# Fitting an antibody to a plant RNase H domain

The surface this antibody covers combines exposed β-strands, neighbouring helices and loops. It offers hydrophobic side chains to lean against, backbone groups to hydrogen-bond with, and several charged residues. It belongs to the RNase H type-1 domain of the putative ribonuclease H protein At1g65750 from Arabidopsis thaliana.

Target sequence: CVGWVKVNTDGASRGNPGLASAGGVLRDCTGAWCGGFSLNIGRCSAPQAELWGVYYGLYFAWEKKVPRVELEVDSEVIVGFLKTGISDSHPLSFLVRLCHGFLQKDWLVRIVHVYREANRLADGLANYAFS

Starting antibody Fv: VH: QVQLVQSGAEVKKPGASVKVSCKASGYTFDNDYLHWVRQAPGQGLEWMGRIMTFGDFAKYAPRLQDRVTMTRDTSTSTVYMELSSLRSEDTAVYYCARTPPNDDDGLLYWGQGTTVTVSS VL: DVVMTQSPLSLPVTLGQPASISCKSSQSLVYDDGDTFLNWFQQRPGQSPRRLIYEASNRDSGVPDRFSGSGSGTDFTLKISRVEAEDVGVYYCMQSFSTRLTFGQGTRLEIK

Backbone model:
Amino acid sequence: CVGWVKVNTDGASRGNPGLASAGGVLRDCTGAWCGGFSLNIGRCSAPQAELWGVYYGLYFAWEKKVPRVELEVDSEVIVGFLKTGISDSHPLSFLVRLCHGFLQKDWLVRIVHVYREANRLADGLANYAFS
Amino acid sequence: QVQLVQSGAEVKKPGASVKVSCKASGYTFDNDYLHWVRQAPGQGLEWMGRIMTFGDFAKYAPRLQDRVTMTRDTSTSTVYMELSSLRSEDTAVYYCARTPPNDDDGLLYWGQGTTVTVSS
Amino acid sequence: DVVMTQSPLSLPVTLGQPASISCKSSQSLVYDDGDTFLNWFQQRPGQSPRRLIYEASNRDSGVPDRFSGSGSGTDFTLKISRVEAEDVGVYYCMQSFSTRLTFGQGTRLEIK
């Protein structure tokens, strides 16, 4: 894991759509804390909230000059959209394209599905934004 | 278990284009980078560029960026390298190579190579 | 681009004797956290390159322990403690510090 930073992200909403938030945590390969975020995103659907979490996770990693990022997300559907894309007419297409803009930058990115148990801190940070 | 199998040798005339394929087998084609490296007869290794296997995003060596295009086809787990406006100096063995997903992005897995000969 | 310079370019060695190959980079390959982005490759005649060493000093699986890598910053060394006949080939260093990879010129190892 030398040179890789793990970025765990999640989104939460109260309803689908509903009041929404995003959270994330960045850790180096030793597990040391490198940063985190907890944001209110207004009203959106649950998948939109998750994609905003991904966007800000990538944004903060890029701002920290991280050369190699492993993005970890607990939604297989979101991972699928990021890896294969979606049609331009899909409601999420704009957010997926924003995230793809980060994938094109001068760094290495891997995108991994993780189970909810492995993503608990990001989930907690997303829910913290509601308070 | 990870294998990179390349298309067969090609003979081309100056000015033509060549498209070399690299088919990956194994289970991780959707989360890594594939690189192309060429080697002219009796010469060293020259990095040509790389492509992300889960998006159509490539970066190229500056010397070649005007003539090289890399693409991928996820349905067949295949990466392509196309080099246009061929010259005799492009005669080389062309290798695809894979960056491992964990500690180091060094080129751990290599294809068998594809000989491209450009002659008039 | 990061320039990688190897020496010697030709290395005749007697069987059973040690060999040493130097690689110098035009800039540091070490990040602040100590990670080192240097790799060593062997290319036997007629074959694809094979990675031997990653992160300057770690042997890949299946690489004999007579191969060792060392160095830091801009100066790196590949050593073979006892050269065997199957070690004939060309050895390359490569930096992966930049996403634009660059190789040294190669060192041809031959048996005297």

All structures and outcomes here are computed predictions, untested by experiment. Antibody residues carry H: for the heavy chain or L: for the light chain, while target residues have no prefix. Numbering runs sequentially along each chain, without an antibody numbering scheme. Each design is built on the running best, initially the starting antibody, and compared with it.

## Design 1: What does H:F54A/H:F57V do?

Prediction: Computed binding probably goes down, so the starting antibody stays.

In CDR-H2, H:Phe54 originally rests against Lys83 and Ile111, while H:Phe57 covers the helical residues His100, Leu103 and Gln104. Smaller side chains plausibly leave this patch underfilled, although the new complex cannot be modelled reliably.

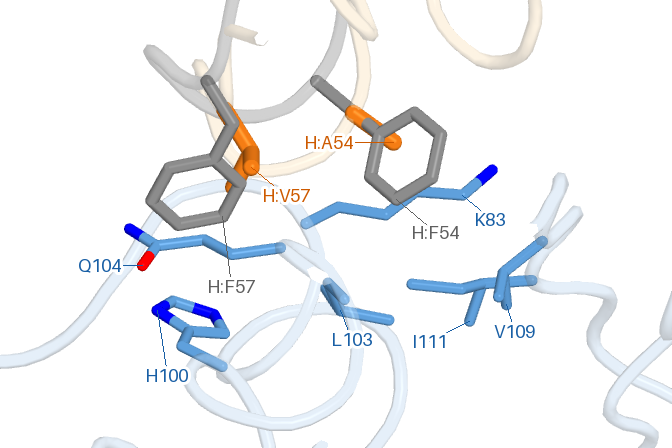
H:F54A/H:F57V near Lys83, His100, Leu103 and Ile111, with old side chains gray, new ones orange and target residues blue. Throughout, dashed lines are the polar contacts of just the one model drawn; some don't hold up in repeat predictions, and the text doesn't count them.

## Design 2: How does H:D105Y/L:Y31S fare?

Prediction: It is predicted to bind more weakly and is set aside.

Tyrosine cannot keep the salt bridge from H:Asp105 in CDR-H3 to Arg68, and serine lacks the ring that L:Tyr31 in CDR-L1 lays against Pro67. Either loss could matter, but the new arrangement is uncertain.

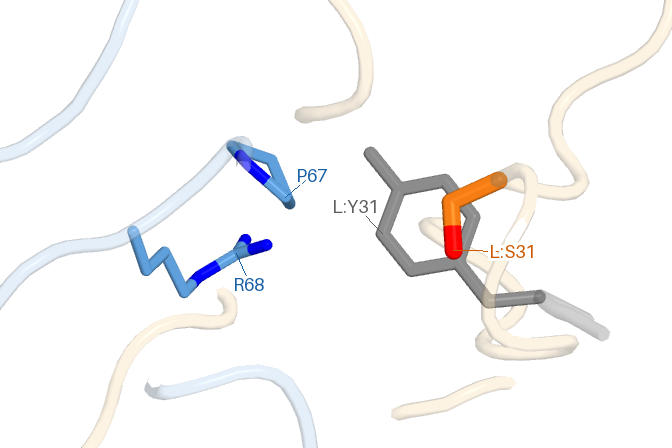
L:Y31S beside Pro67 and Arg68.

## Design 3: What about H:F54G/H:D105W/L:F37D?

Prediction: Computed binding goes down, and nothing carries forward.

Glycine removes the H:Phe54 ring from Lys83 and Ile111. The other substitutions replace partners of Arg68: the charge of H:Asp105 and the aromatic face of L:Phe37 in CDR-L1. With no dependable structure and several simultaneous changes, the cause remains open.

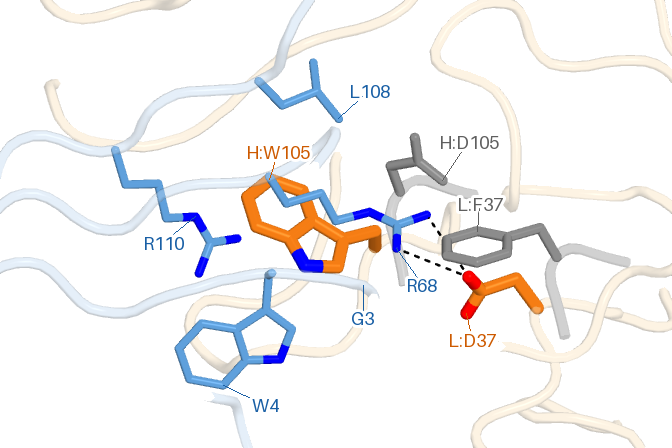
H:D105W/L:F37D with Trp4, Arg68, Leu108 and Arg110.

## Design 4: What follows from H:N102D/L:S96D?

Prediction: Computed binding is about the same, so the running best stands.

In CDR-L3, L:Asp96 keeps the serine's backbone hydrogen bond to Arg68 and adds a salt bridge. In CDR-H3, H:Asn102 grazes Cys1, Trp4 and Arg110, whereas aspartate brushes only Arg110. Nearby, H:Phe54 gains contact with Leu103 and Arg110, while H:Pro101 stops pressing against Arg110. The gains and losses may cancel.

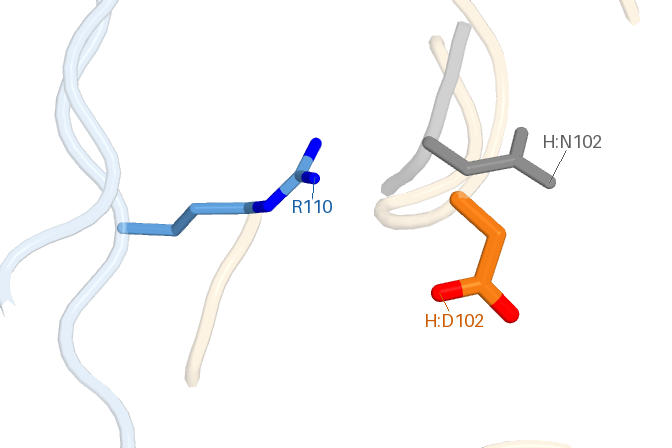
H:N102D beside Arg110.

## Design 5: How does L:Y31H/L:S96D compare?

Prediction: Computed binding holds roughly level, and the pair is not kept.

Histidine replaces the tyrosine against Pro67, and aspartate again replaces the serine beside Arg68. A smaller ring might still cover the proline, but the geometry is too uncertain to tell.

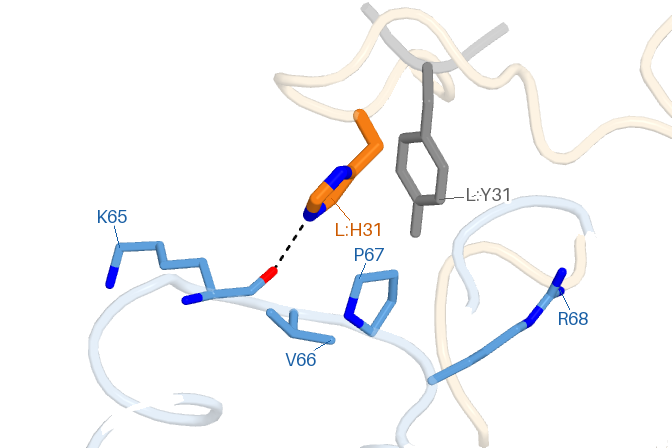
L:Y31H near Lys65, Val66, Pro67 and Arg68.

## Design 6: What happens with H:D30V/H:D103V/L:D35T?

Prediction: It is predicted to bind about as tightly, leaving the running best in place.

Beforehand, H:Asp30 in CDR-H1 forms a salt bridge with Lys83, and H:Asp103 in CDR-H3 skims Trp4. L:Asp35 in CDR-L1 meets Val2 and hydrogen-bonds to the Gly3 backbone. The replacements cannot be placed reliably, but the result suggests these charges are dispensable here.

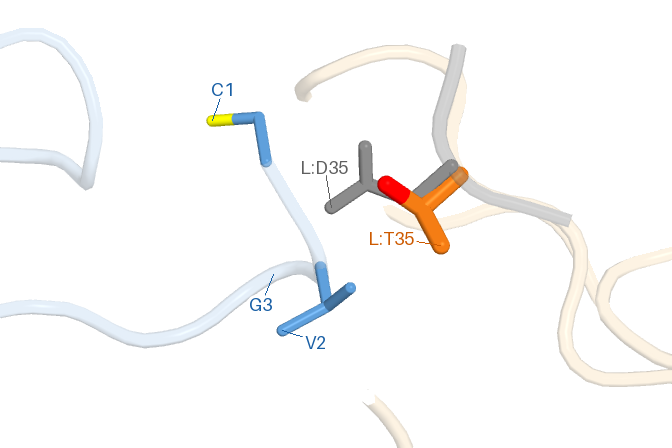
L:D35T alongside Cys1, Val2 and Gly3.

## Design 7: Where does H:F54S/H:K59R/H:P101D lead?

Prediction: Computed binding goes down, and the design is dropped.

Serine removes the ring against Lys83 and Ile111. Aspartate replaces H:Pro101 in CDR-H3, which leans on Arg110 and hydrogen-bonds to it through the backbone. Arginine preserves the charge of H:Lys59 in CDR-H2, at the fringe of Gln104, Lys105 and Asp106. Lost packing is a reasonable guess, with no trustworthy structure to confirm it.

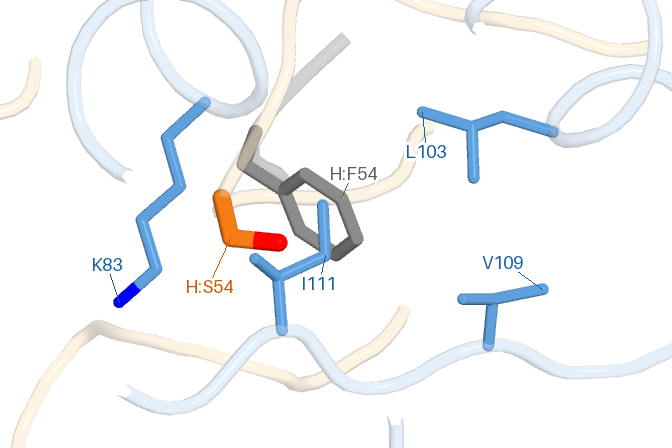
H:F54S among Lys83, Leu103, Val109 and Ile111.

## Design 8: What does H:K59E/H:P101Y/H:D105Y do?

Prediction: This design is predicted to bind more weakly and is not retained.

It reverses a charge near Asp106, puts a bulky ring in place of the proline against Arg110, and removes the acid paired with Arg68. Repulsion or a reshaped CDR-H3 could contribute, though the antibody's placement is doubtful.

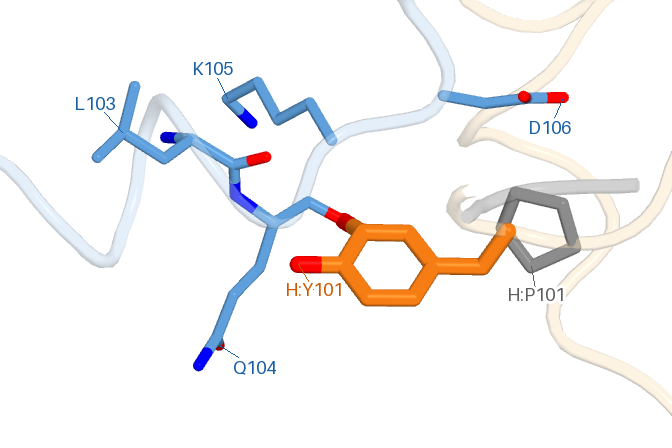
H:P101Y with Leu103, Gln104, Lys105 and Asp106, the old binder overlaid on the new pose.

## Design 9: How does H:M52A/H:A58P/H:T99L fare?

Prediction: Computed binding is essentially unchanged, and the starting antibody remains.

Shortening H:Met52 in CDR-H2 removes its contact with Leu103. Heavy-chain positions 58 in CDR-H2 and 99 in CDR-H3 have no lasting target contact before or after. Elsewhere, H:Asn31 gains packing against Lys83 and Ile111, while H:Asp105 loses its salt bridge to Arg68, hinting that this bridge is replaceable.

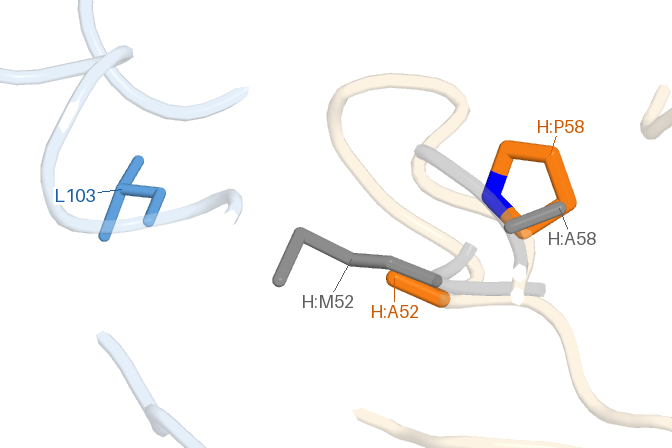
H:M52A/H:A58P with Leu103.

## Design 10: What about H:G55L/H:N102D/L:S96D?

Prediction: It is predicted to bind more tightly and becomes the running best.

H:Gly55 in CDR-H2 scarcely reaches Lys83, but leucine settles against both Lys83 and His100. L:Asp96 again adds a salt bridge to Arg68, and the H:Asp102 backbone now hydrogen-bonds to Arg110. H:Arg50 and H:Lys59 gain hydrogen bonds to the backbones of Trp107 and Gln104, respectively.

The two aspartates alone make little difference in design 4, so leucine appears decisive in this combination, probably by filling space beside the helices.

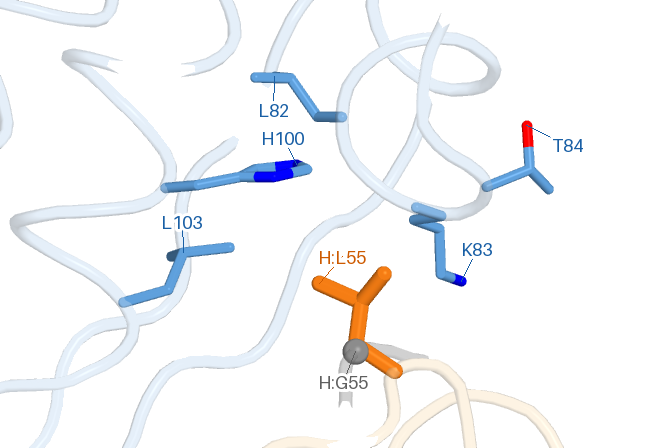
H:G55L near Leu82, Lys83, Thr84 and His100.

## Design 11: What follows from L:D32F/L:D35N?

Prediction: Computed binding goes up, and both substitutions carry forward.

In CDR-L1, L:Asp32 has no stable partner, whereas phenylalanine reaches Val5. L:Asn35 stays against Val2 but gives up the aspartate's contacts with Gly3, whose backbone now bonds to L:Asp33. H:Arg50 gains a salt bridge to Asp106, while those from H:Asp30 to Lys83 and L:Asp96 to Arg68 disappear. A less acidic, more hydrophobic loop may suit these valines, but neither substitution is tested alone.

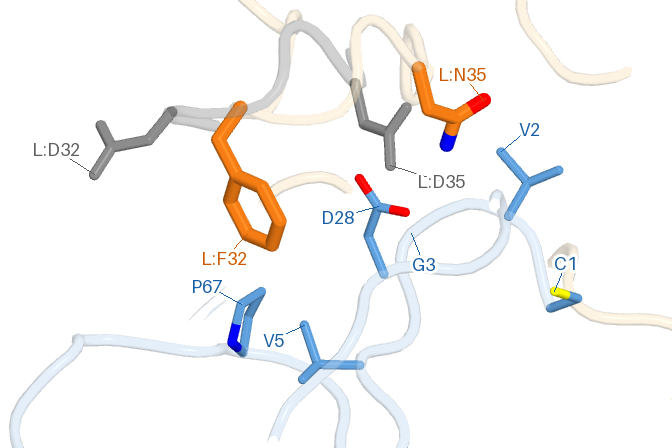
L:D32F/L:D35N with Val2, Gly3, Val5 and Pro67.

## Design 12: How does H:D104A/H:D105Y/L:L101Y compare?

Prediction: Computed binding goes up, making this the running best.

In CDR-H3, H:Asp104 touches Cys1 and hydrogen-bonds to the Cys1 and Val2 backbones. Alanine instead nestles against Gly3, Trp4 and Arg68, with its own backbone bonding to Val2 and Arg68. H:Tyr105 covers Val2 and Gly3. In CDR-L3, L:Tyr101 just brushes Arg68 and Leu108, where leucine has no regular contact. The H:Asp30 and L:Asp96 salt bridges return, although L:Phe32 leaves Val5.

A closer CDR-H3 fit may explain the gain. H:D105Y also appears in designs 2 and 8, but there it has different companions and removes a salt bridge. Here, H:Asp105 already lacks a steady partner, so replacing it may cost less.

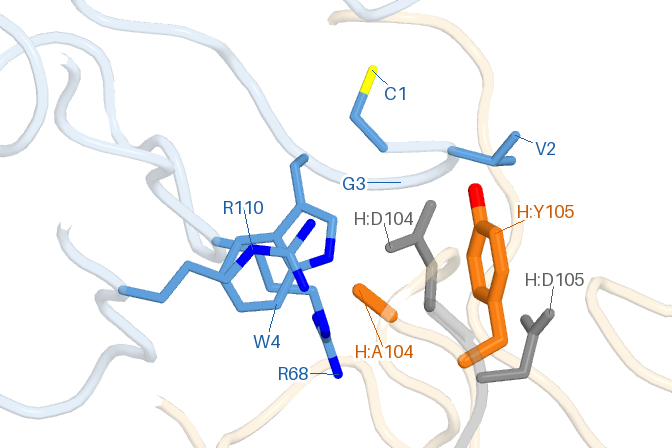
H:D104A/H:D105Y beside Val2, Gly3, Trp4 and Arg68.

## Design 13: What happens with H:D56G/L:T99S?

Prediction: Computed binding stays about level, and neither substitution is adopted.

Heavy-chain position 56 in CDR-H2 makes no persistent contact either way. In CDR-L3, serine stays against Asp106 and Trp107 but loses L:Thr99's hydrogen bond to Asp106 and its contact with Leu108. A new salt bridge from H:Lys59 to Asp106 may compensate.

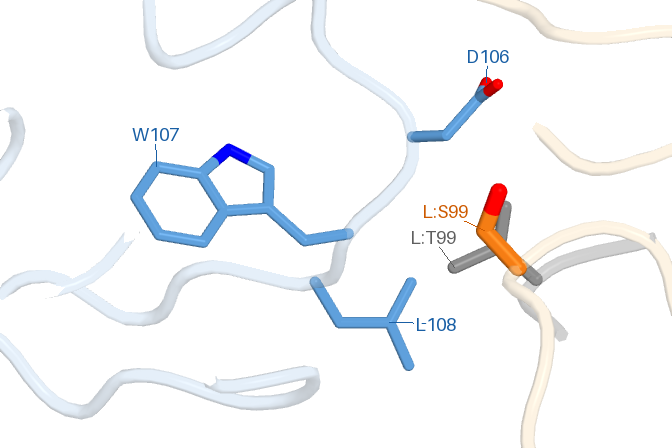
L:T99S near Asp106, Trp107 and Leu108.

## Design 14: Where does H:F54W/H:A104G/L:T99S lead?

Prediction: It is predicted to bind more weakly, so the running best stands.

H:Trp54 keeps contact with Lys83 but loses Ile111, and neighbouring H:Leu55 slips off Lys83. Of alanine's contacts, H:Gly104 retains only the backbone hydrogen bond to Arg68. L:Ser99 behaves as in design 13, where it is tolerated. Suspicion therefore falls on an oversized ring, a missing methyl group, or both.

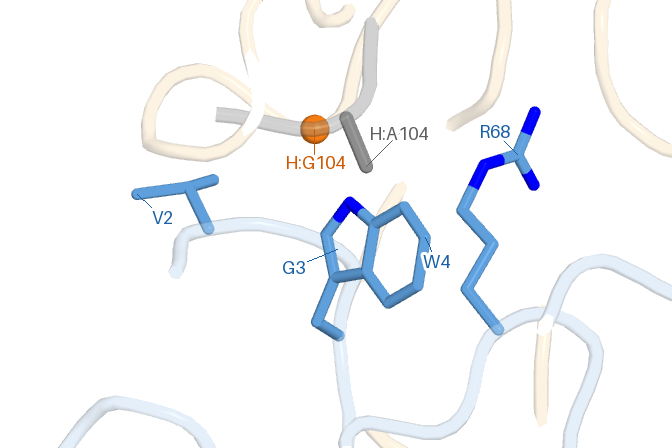
H:A104G with Val2, Gly3, Trp4 and Arg68.

## Design 15: What does H:N31T/H:Y105L/L:T99Y do?

Prediction: Computed binding goes down sharply, and the design is discarded.

In CDR-H1, H:Asn31 lies against Lys83 and Arg110 and hydrogen-bonds to the Ile111 backbone. Threonine loses that bond and only grazes Lys83 and Arg110, while H:Asp30 loses its bonds to Lys83. H:Leu105 keeps Val2 but not Gly3, and L:Tyr99 keeps Asp106 and Leu108 but not Trp107. The loosened CDR-H1 is a plausible cause, though all three substitutions may contribute.

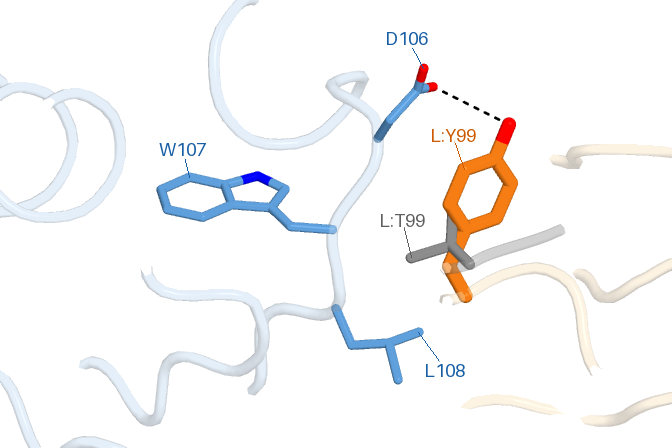
L:T99Y beside Asp106, Trp107 and Leu108.

## The resulting antibody

Design 12 is the overall best and is predicted to bind far more tightly than the start, with moderate confidence in its modelled interface. It carries H:G55L/H:N102D/H:D104A/H:D105Y and L:D32F/L:D35N/L:S96D/L:L101Y.

Final sequence: VH: QVQLVQSGAEVKKPGASVKVSCKASGYTFDNDYLHWVRQAPGQGLEWMGRIMTFLDFAKYAPRLQDRVTMTRDTSTSTVYMELSSLRSEDTAVYYCARTPPDDAYGLLYWGQGTTVTVSS VL: DVVMTQSPLSLPVTLGQPASISCKSSQSLVYFDGNTFLNWFQQRPGQSPRRLIYEASNRDSGVPDRFSGSGSGTDFTLKISRVEAEDVGVYYCMQDFSTRYTFGQGTRLEIK

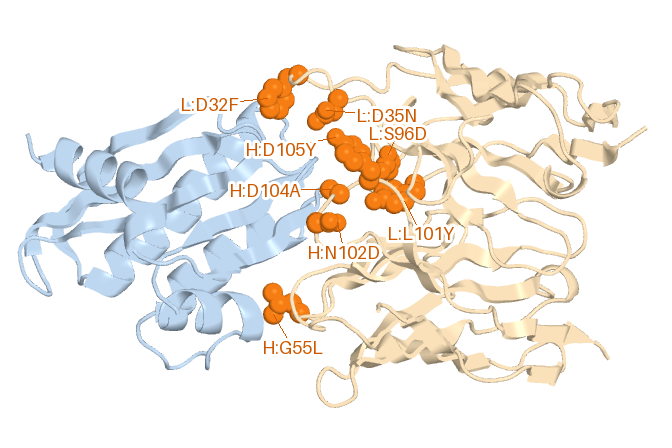
The whole final complex, with the target pale blue, the binder pale orange and side chains that differ from the start as orange spheres.

## What this target wants from a binder

Beside the helices, the predictions favor hydrophobic cover: H:Phe54, H:Leu55 and H:Phe57 over Lys83, His100, Leu103 and the adjoining Ile111. Along the stretch from Trp107 to Ile111, they favor polar side chains that reach the target's backbone, namely H:Asn31, H:Tyr33 and H:Arg50.

At the domain's N-terminus, the favored combination is small H:Ala104 with aromatic H:Tyr105. The rings of L:Tyr31, L:Phe32 and L:Phe37 cover Pro67, Val66 and Arg68, and compact L:Thr99 meets Asp106 through Leu108. H:Asp30 and L:Asp96 pair with Lys83 and Arg68, although individual salt bridges are a poor guide to computed binding.

The predictions argue against shrinking or enlarging H:Phe54, replacing H:Asn31 or H:Pro101, and trimming H:Ala104 to glycine. Each of these warnings comes from substitutions made in groups, so it marks a likely risk without isolating a cause.